Scientist: The target is a bacterial thioesterase: MDKIINLNTFRHSIKVKVRFHEVDMMSVVNNAIYFTYFEDARVKYLQDLKAKYKLDEVMSNDSFFIMAHNEIDYLIPAQFDDDLIVHTKIEWIKNTSFGFKHIILNEKTGATIAIGGGVFVHIKLSTKEKQDLPESLIMAIQNFESEAQKI

The starting minibinder is: SSRRERRDYLRRFRDSLELFRRLRGPDEEARRFLRRIVEFARELVRERFRDEPDDEDVREFRRYLDRALAQ

Backbone model:
């Protein structure tokens, strides 16, 4: 059950083409490169969220987000010139943290290439302590994830 | 291992800083805030790795922070 991928809950994606410098001599993507695909997906996800909900005040003044956890399962190697789809959602929200979930698919074959995720913690830079997530961010995430389900 | 744990910790911080830079983009206010983040990072690394200040990964991370400020 936990190994079954339910794409119905993912409403955000980016497309990535595997480039020549990202593969080894066997034309297979280096494992470390997959974290770059996740990073690109997270950046786009948060950019789209900021634009849609006008979150100009997030990540300003004394607000910083630190990745407390990052993980990946490698299922099927991606190869040079593959077209990949990187799906992203925020799977959960807590008082001071939230979690991303990622799934990478081969666009042509539909195969699941990799599954990953990461946890970000909201830090107050002046005190080095955790702080509550901004209410505007929580509302934006909840609305985006719920609203995306209608499409 | 403790070596893998150290590398993972430093990589996650680098990823956190890069997320900030890519979301905020290059403006004067973002650069001021970046300086505060780098100062925070230096303090965390100094405390977290006080017993291994000459470690290769720690030294490379400090160089990364210097490069981030030079932009």
């Amino acid at each position: 059950m936990d190994k079954i991928i339910n794409l119905n809950t993912f409403r955000h994606s980016i497309k990535v083409k595997v480039r020549f410098h990202e593969v080894d001599m066997m034309s297979v993507v280096n494992n470390a490169i997959y974290f770059t695909y996740f990073e690109d997906a997270r950046v786009k996800y948060l950019q789209d969220l900021k634009a849609k909900y006008k979150l100009d005040e997030v990540m300003s003044n004394d607000s910083f987000f630190i990745m407390a956890h990052n993980e990946i399962d490698y299922l099927i190697p991606a190869q040079f010139d593959d077209d990949l789809i990187v799906h992203t959602k925020i799977e959960w929200i807590k008082n001071t943290s939230f979690g991303f979930k990622h799934i990478i698919l081969n666009e042509k074959t539909g195969a699941t290439i990799a599954i990953g995720g990461g946890v970000f913690v909201h830090i107050k830079l002046s005190t080095k302590e955790k702080q509550d997530l901004p209410e505007s961010l929580i509302m934006a995430i909840q609305n985006f994830e719920s609203e995306a389900q209608k499409i | 291992s403790s070596r893998r744990e150290r590398r993972d910790y430093l990589r996650r911080f680098r990823d956190s800083l890069e997320l900030f830079r890519r979301l905020r983009g290059p403006d004067e206010e973002a650069r001021r805030f970046l300086r505060r983040i780098v100062e925070f990072a230096r303090e965390l690394v100094r405390e977290r790795f006080r017993d291994e200040p000459d470690d290769e990964d720690v030294r490379e991370f400090r160089r990364y922070l210097d490069r981030a400020l030079a932009q």

All structures and binding changes here are computed predictions, not measurements.

Would the binder bind better or worse after changing glutamate 18 to histidine and arginine 22 to aspartate?

Colleague: Much worse, the prediction says, with no reliable bound pose. Binder Glu18 only grazes the target, but Arg22 forms salt bridges with target Glu39 and Asp40. An aspartate would probably be repelled there, though the pair doesn't isolate that effect. The starting design remains the parent sequence.

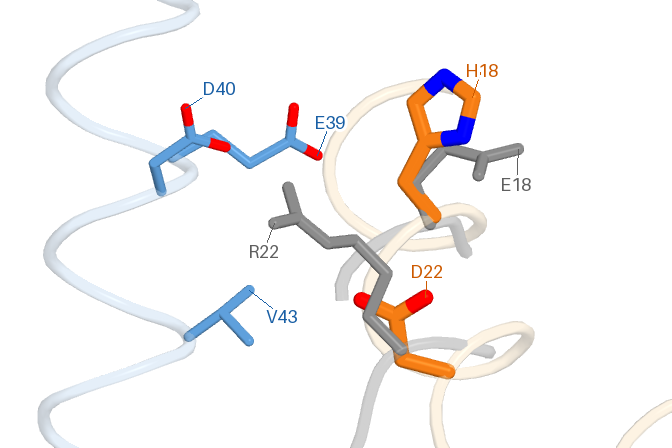
Arginine 22 to aspartate and glutamate 18 to histidine, overlaid on the parent pose near target Glu39 and Asp40, with old side chains gray, new ones orange and target residues blue. Throughout, dashed lines are the polar contacts of just the one model drawn; the text follows the consensus of the predictions, so the two can differ.

Scientist: Is arginine 36 to tyrosine, with isoleucine 37 to lysine, a gain in affinity?

Colleague: No, predicted affinity falls sharply, and the binder's placement becomes uncertain. In its second helix, Arg36 pairs with target Asp62, while Ile37 rests against target Phe64 and Leu125. Burying a lysine's charge in that hydrophobic patch could be costly.

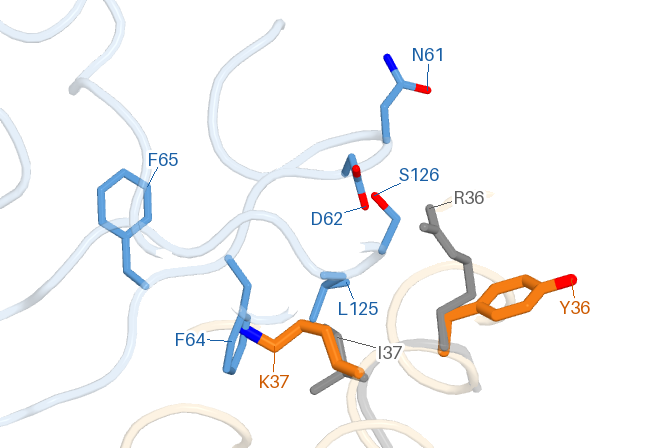
Arginine 36 to tyrosine and isoleucine 37 to lysine, overlaid near target Asp62, Phe64 and Leu125.

Scientist: Do serine 16 to methionine and phenylalanine 20 to leucine leave binding unchanged?

Colleague: No, modelled binding drops steeply, without a dependable pose. Binder Ser16 fits against target Phe64 and Ile66 and hydrogen-bonds to the Met67 backbone. Methionine lacks the hydroxyl and may be too large. Binder Phe20 touches target Met59, so its replacement could also contribute.

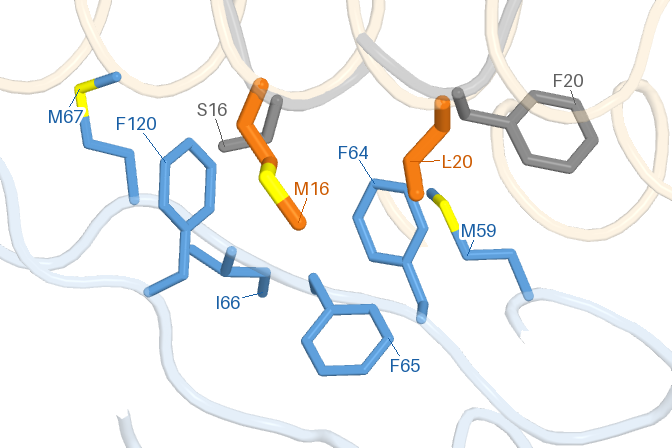
Serine 16 to methionine and phenylalanine 20 to leucine, overlaid near target Met59, Phe64 and Met67.

Scientist: What is expected from phenylalanine 33 to asparagine with isoleucine 37 to tyrosine?

Colleague: Binding is likely badly impaired relative to the parent sequence, and no clear complex emerges. Binder Phe33 covers target Ser60 through Ser63, plus Leu125. Asparagine offers less nonpolar surface, while tyrosine may crowd Ile37's place beside target Phe64.

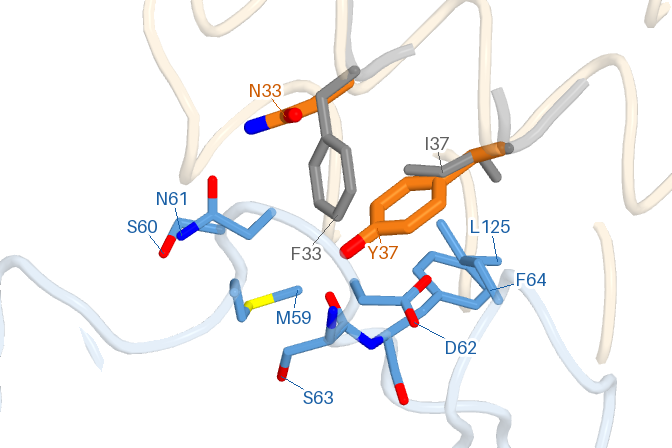
Phenylalanine 33 to asparagine and isoleucine 37 to tyrosine, overlaid near target Asn61, Phe64 and Leu125.

Scientist: Better or worse after leucine 17 to tyrosine and arginine 36 to histidine?

Colleague: Far worse, as modelled. Binder Leu17 only brushes target Phe64, and histidine probably can't reproduce Arg36's reach to target Asp62 and the Asn61 backbone. Without a trustworthy pose, the cause stays open.

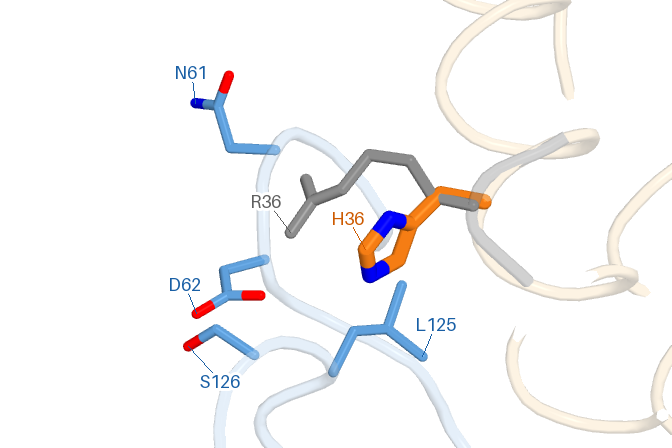
Arginine 36 to histidine, overlaid near target Asn61, Asp62 and Leu125.

Scientist: Do serine 2 to arginine and arginine 24 to serine raise affinity?

Colleague: No, they greatly reduce predicted affinity and leave the pose unresolved. Binder Ser2 has no lasting target contact, whereas Arg24 hydrogen-bonds to the backbone of target Met59. Serine is probably too short to keep that bond, although either substitution could matter.

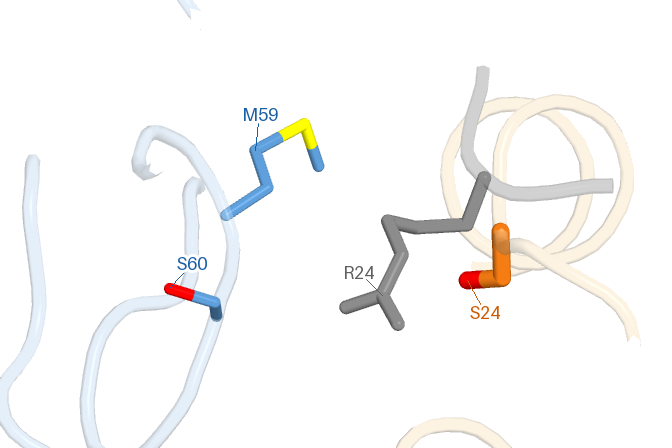
Arginine 24 to serine, overlaid near target Met59 and Ser60.

Scientist: Is binding unchanged by serine 16 to arginine with leucine 17 to alanine?

Colleague: No, computed binding goes far down, again without a settled pose. Alanine trims a marginal contact with target Phe64, while arginine puts a long, charged chain where binder Ser16 meets the target strand. Like the methionine variant, this suggests limited room at position 16.

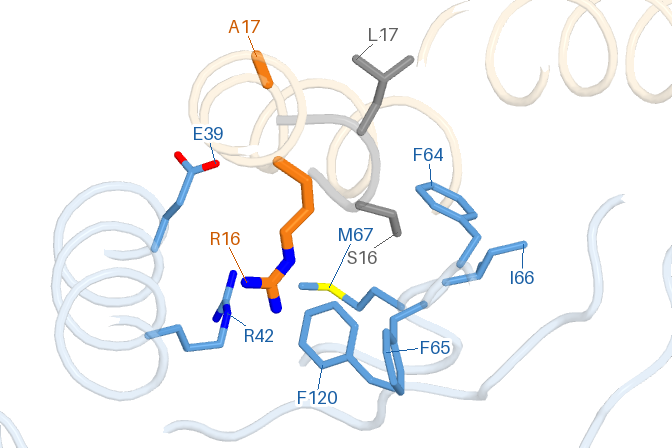
Serine 16 to arginine and leucine 17 to alanine, overlaid near target Phe64, Ile66 and Met67.

Scientist: How should arginine 22 to leucine with arginine 36 to lysine compare with the parent sequence?

Colleague: It is expected to bind much more weakly, with no convincing placement. Leucine might preserve binder Arg22's contact with target Val43, but cannot form salt bridges to Glu39 and Asp40. Lysine keeps the charge at binder position 36, though with different hydrogen-bonding geometry.

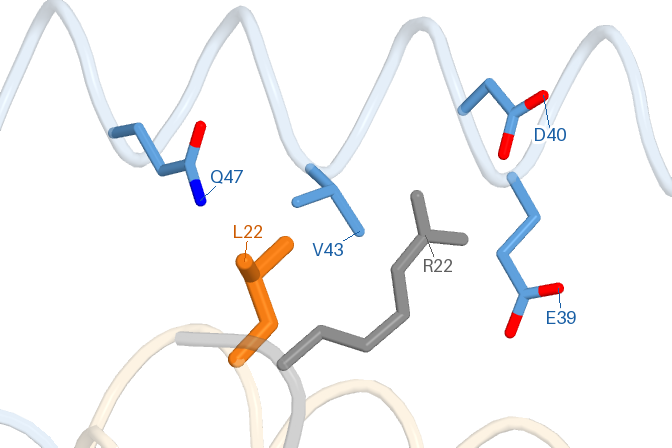
Arginine 22 to leucine, overlaid near target Glu39, Asp40 and Val43.

Scientist: Would it bind better or worse after aspartate 8 to asparagine and arginine 36 to glutamate?

Colleague: Better, by prediction, and this becomes the parent sequence. Binder Asn8 hydrogen-bonds to target Asn70, where aspartate has no stable contact, and binder Asp15 gains a salt bridge to target Arg42. Glu36 gives up arginine's contacts and sits near the like-charged target Asp62, which looks unfavorable. So Arg36 is dispensable in this combination, perhaps because the gains along the first helix outweigh its loss.

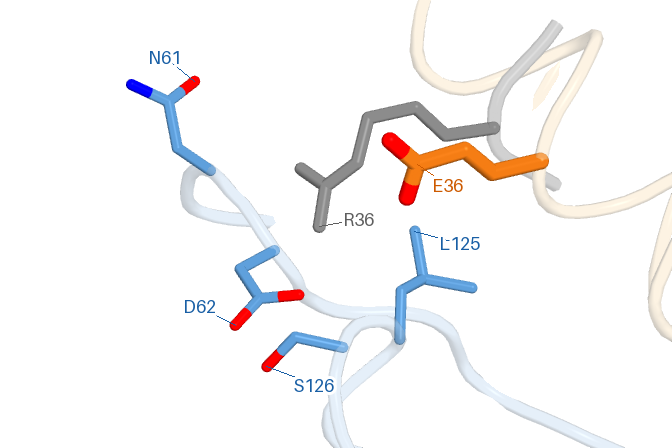
Arginine 36 to glutamate, beside target Asn61, Asp62 and Leu125.

Scientist: Is aspartate 15 to phenylalanine, with leucine 19 to phenylalanine, a gain in affinity?

Colleague: No, predicted affinity is much lower. Binder Phe15 lies against target Phe35 and Met67 but forfeits the Arg42 salt bridge. Binder Phe19 keeps leucine's contacts with target Val43, Leu46 and Phe120, trading Met59 for Arg42 and Phe65. The aromatic packing apparently doesn't repay the lost charge pair, or the rings fit poorly.

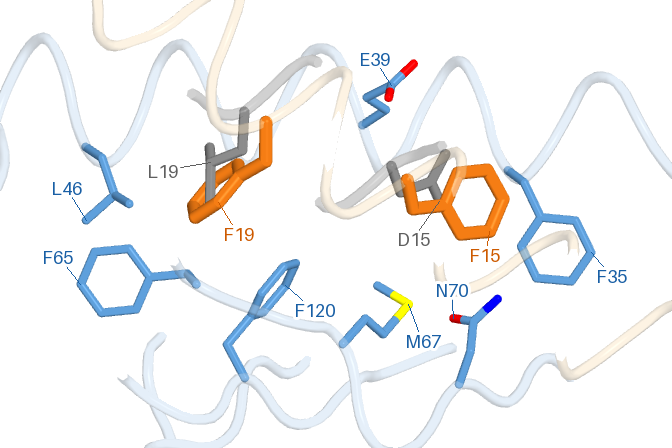
Leucine 19 and aspartate 15, each to phenylalanine, among target Phe35, Leu46, Met67 and Phe120.

Scientist: Do asparagine 8 to aspartate and aspartate 15 to lysine leave binding unchanged?

Colleague: No, modelled binding falls a long way. Reverting binder position 8 removes the hydrogen bond to target Asn70. Binder Lys15 touches target Phe35 and Met67 but cannot pair with the positive Arg42. Either lost polar contact could be responsible.

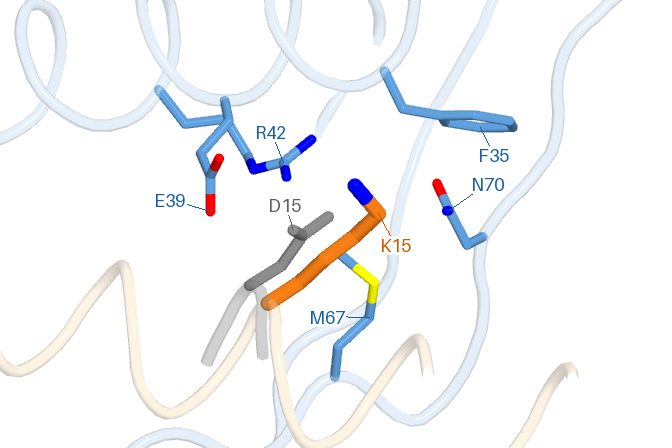
Aspartate 15 to lysine, near target Phe35, Arg42 and Met67.

Scientist: What is the expected outcome of phenylalanine 33 to methionine with arginine 62 to phenylalanine?

Colleague: Binding is likely improved, and both substitutions enter the parent sequence. Binder Met33 still touches target Asn61 and Leu125, though no longer Asp62. Binder Glu36 now meets target Leu125, and Arg12 regains a hydrogen bond to the target's Ala68 backbone. Position 62, in the binder's third helix, makes no persistent target contact either way. Flexible methionine may suit these loops, but neither substitution can take sole credit.

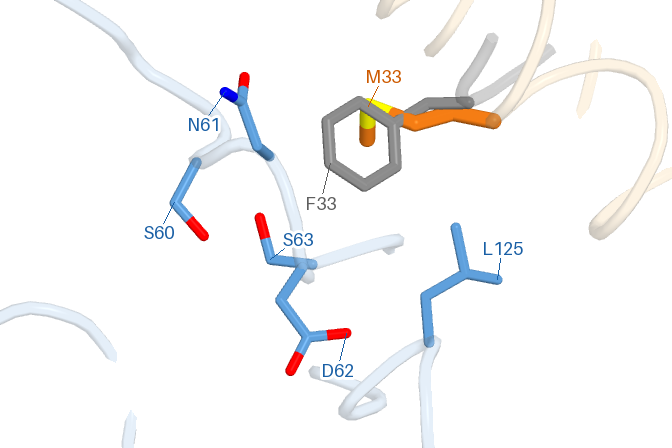
Phenylalanine 33 to methionine, beside target Asn61, Asp62 and Leu125.

Scientist: Better or worse after phenylalanine 20 to leucine and arginine 22 to asparagine?

Colleague: Much worse, in the prediction. Binder Leu20 retains contact with target Met59 and adds Phe64. Binder Asn22 stays against target Val43 and gains a backbone hydrogen bond with Gln47, but loses the Asp40 salt bridge. That charge pair may matter more than the additions, though Leu20 also appears in an earlier weakened variant.

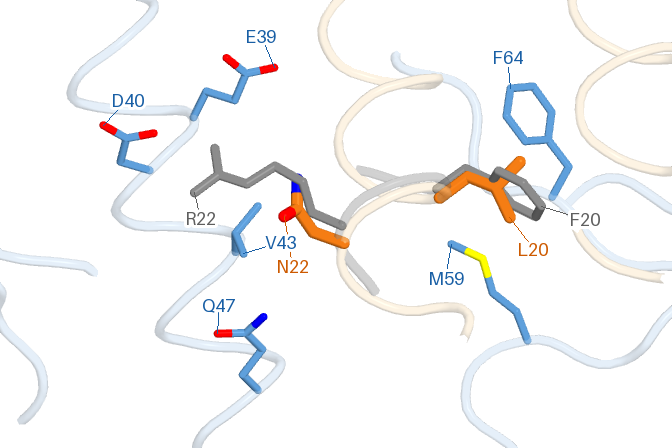
Arginine 22 to asparagine and phenylalanine 20 to leucine, near target Asp40, Gln47, Met59 and Phe64.

Scientist: Do aspartate 15 to arginine and phenylalanine 20 to lysine improve affinity?

Colleague: No, computed affinity drops heavily, and the binder can't be placed reliably. Its Arg15 would face target Arg42, replacing attraction with likely repulsion. Lys20 would bring charge to a nonpolar contact with target Met59.

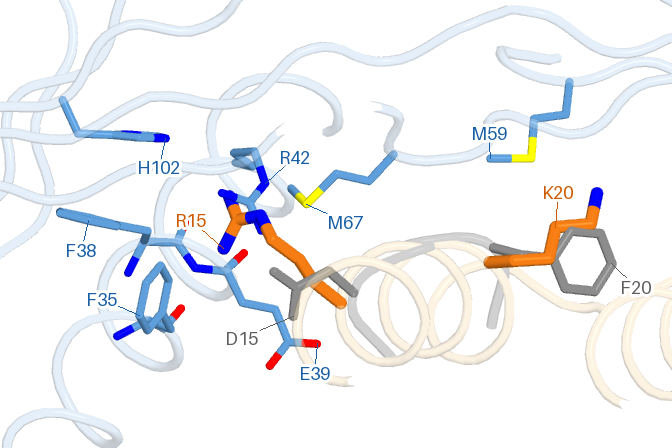
Aspartate 15 to arginine and phenylalanine 20 to lysine, overlaid near target Glu39, Arg42 and Met59.

Scientist: Do glutamate 29 to lysine and arginine 32 to histidine leave binding unchanged?

Colleague: Yes, predicted binding is about the same, and the parent sequence stays. Binder position 29 touches target Asn61 with either charge, while His32 loses arginine's hydrogen bond to that residue's backbone. This part of the interface seems tolerant.

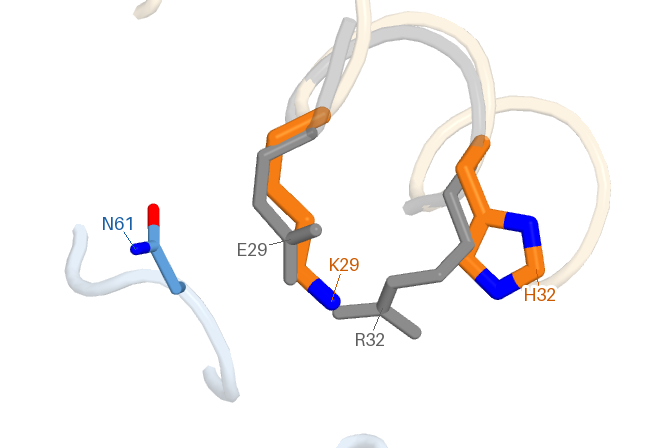
Glutamate 29 to lysine and arginine 32 to histidine, beside target Asn61.

Scientist: What should follow from glutamate 36 to valine with isoleucine 37 to methionine?

Colleague: Binding is expected to be severely impaired, with no well-defined pose. Both original binder residues touch target Leu125, and Ile37 also meets target Phe64. Valine favors helices less than glutamate does, and methionine lacks isoleucine's branched shape, so hydrophobicity alone may not suffice.

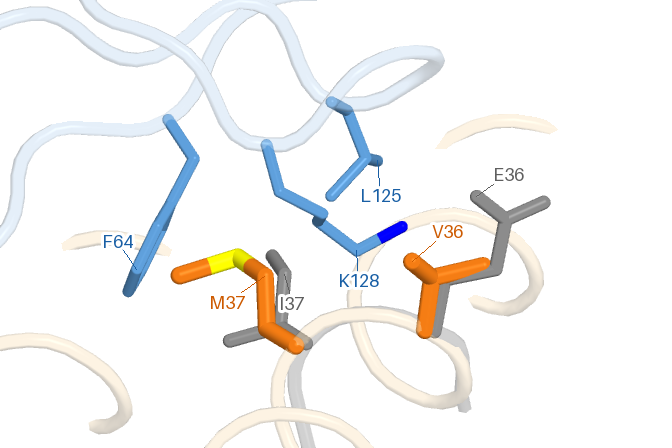
Glutamate 36 to valine and isoleucine 37 to methionine, overlaid near target Phe64 and Leu125.

Scientist: Would binding be better or worse after arginine 22 to lysine and arginine 24 to leucine?

Colleague: Far worse, as computed. Binder Lys22 keeps contact with target Val43 but pairs with Glu39 instead of Asp40. Binder Leu24 loses arginine's hydrogen bond, which in this parent sequence goes to target Asn61, and only skims Met59. Binder Glu29 also leaves Asn61. A looser hold on that loop or the shifted salt bridge could explain it.

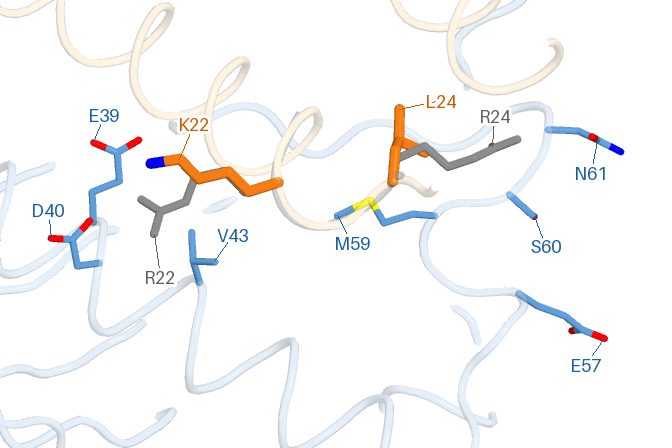
Arginine 22 to lysine and arginine 24 to leucine, near target Glu39, Asp40, Met59 and Asn61.

Scientist: Is arginine 12 to valine, with arginine 24 to asparagine, a gain in affinity?

Colleague: No, a large loss is predicted. Binder Arg12 stretches along target Met67 through Asn70 and bonds to the Ala68 backbone, whereas valine reaches only Met67. Binder Asn24 loses the hydrogen bond to target Asn61. New backbone hydrogen bonds with target Gln47 and Lys50 apparently don't compensate for the shorter side chains.

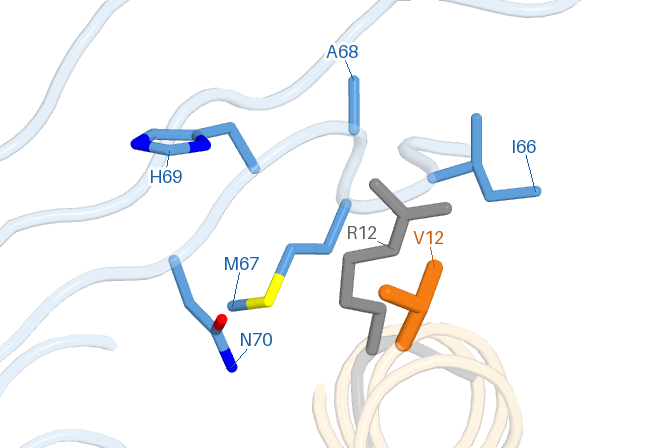
Arginine 12 to valine, alongside target Met67, Ala68, His69 and Asn70.

Scientist: Do aspartate 15 to glutamate and alanine 41 to leucine leave binding unchanged?

Colleague: No, modelled binding goes up, and both are kept. Binder Glu15 preserves the salt bridge to target Arg42 and the Met67 contact, and now reaches Phe120 and rests against Glu39 despite their like charge. Binder Leu41 meets target Phe64, where alanine makes no regular contact. Extra reach plausibly helps at either site, even though binder Arg12 loses its hydrogen bond to target Ala68.

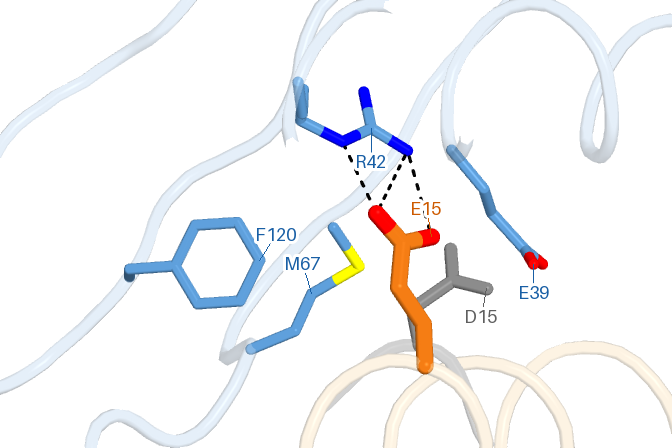
Aspartate 15 to glutamate, among target Glu39, Arg42, Met67 and Phe120.

Scientist: Which design is best overall?

Colleague: That variant, which is predicted to bind far better than the start. It carries aspartate 8 to asparagine, aspartate 15 to glutamate, phenylalanine 33 to methionine, arginine 36 to glutamate, alanine 41 to leucine and arginine 62 to phenylalanine.

Its sequence is: SSRRERRNYLRRFRESLELFRRLRGPDEEARRMLREIVEFLRELVRERFRDEPDDEDVREFFRYLDRALAQ

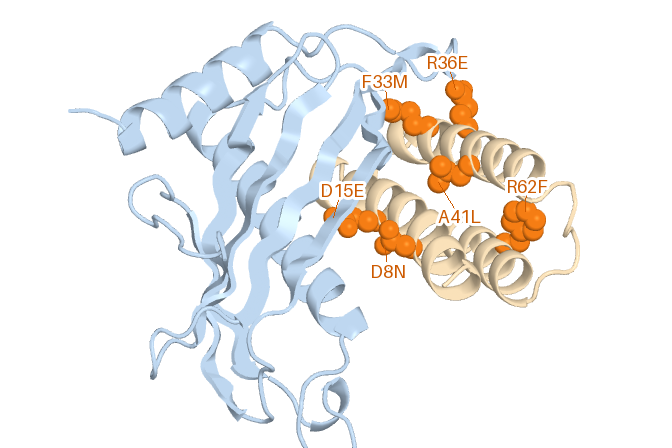
The whole final complex, with the target pale blue, the binder pale orange and side chains that differ from the start as orange spheres.

Scientist: What does this target want from a binder?

Colleague: Every substitution comes paired, so preferences at single positions are inferences. On the binder's first helix, the predictions favor Asn8, a long Arg12 and a small Ser16 along the target strand from Phe64 to Asn70. They favor an acid at 15 facing target Arg42, arginine at 22 facing target Asp40, and arginine at 24 reaching the target's Asn61 loop. Binder Leu19, Phe20 and Leu23 supply nonpolar packing between these.

On the second helix, they favor hydrophobic Met33, Ile37, Phe40 and Leu41 around target Phe64 and Leu125, with glutamate accepted at 36 and some freedom at 29 and 32. They argue against bulk at binder position 16, positive or aromatic side chains at 15, shortening 12 or 24, and replacing Phe20, Arg22 or Ile37, even with chemically similar residues.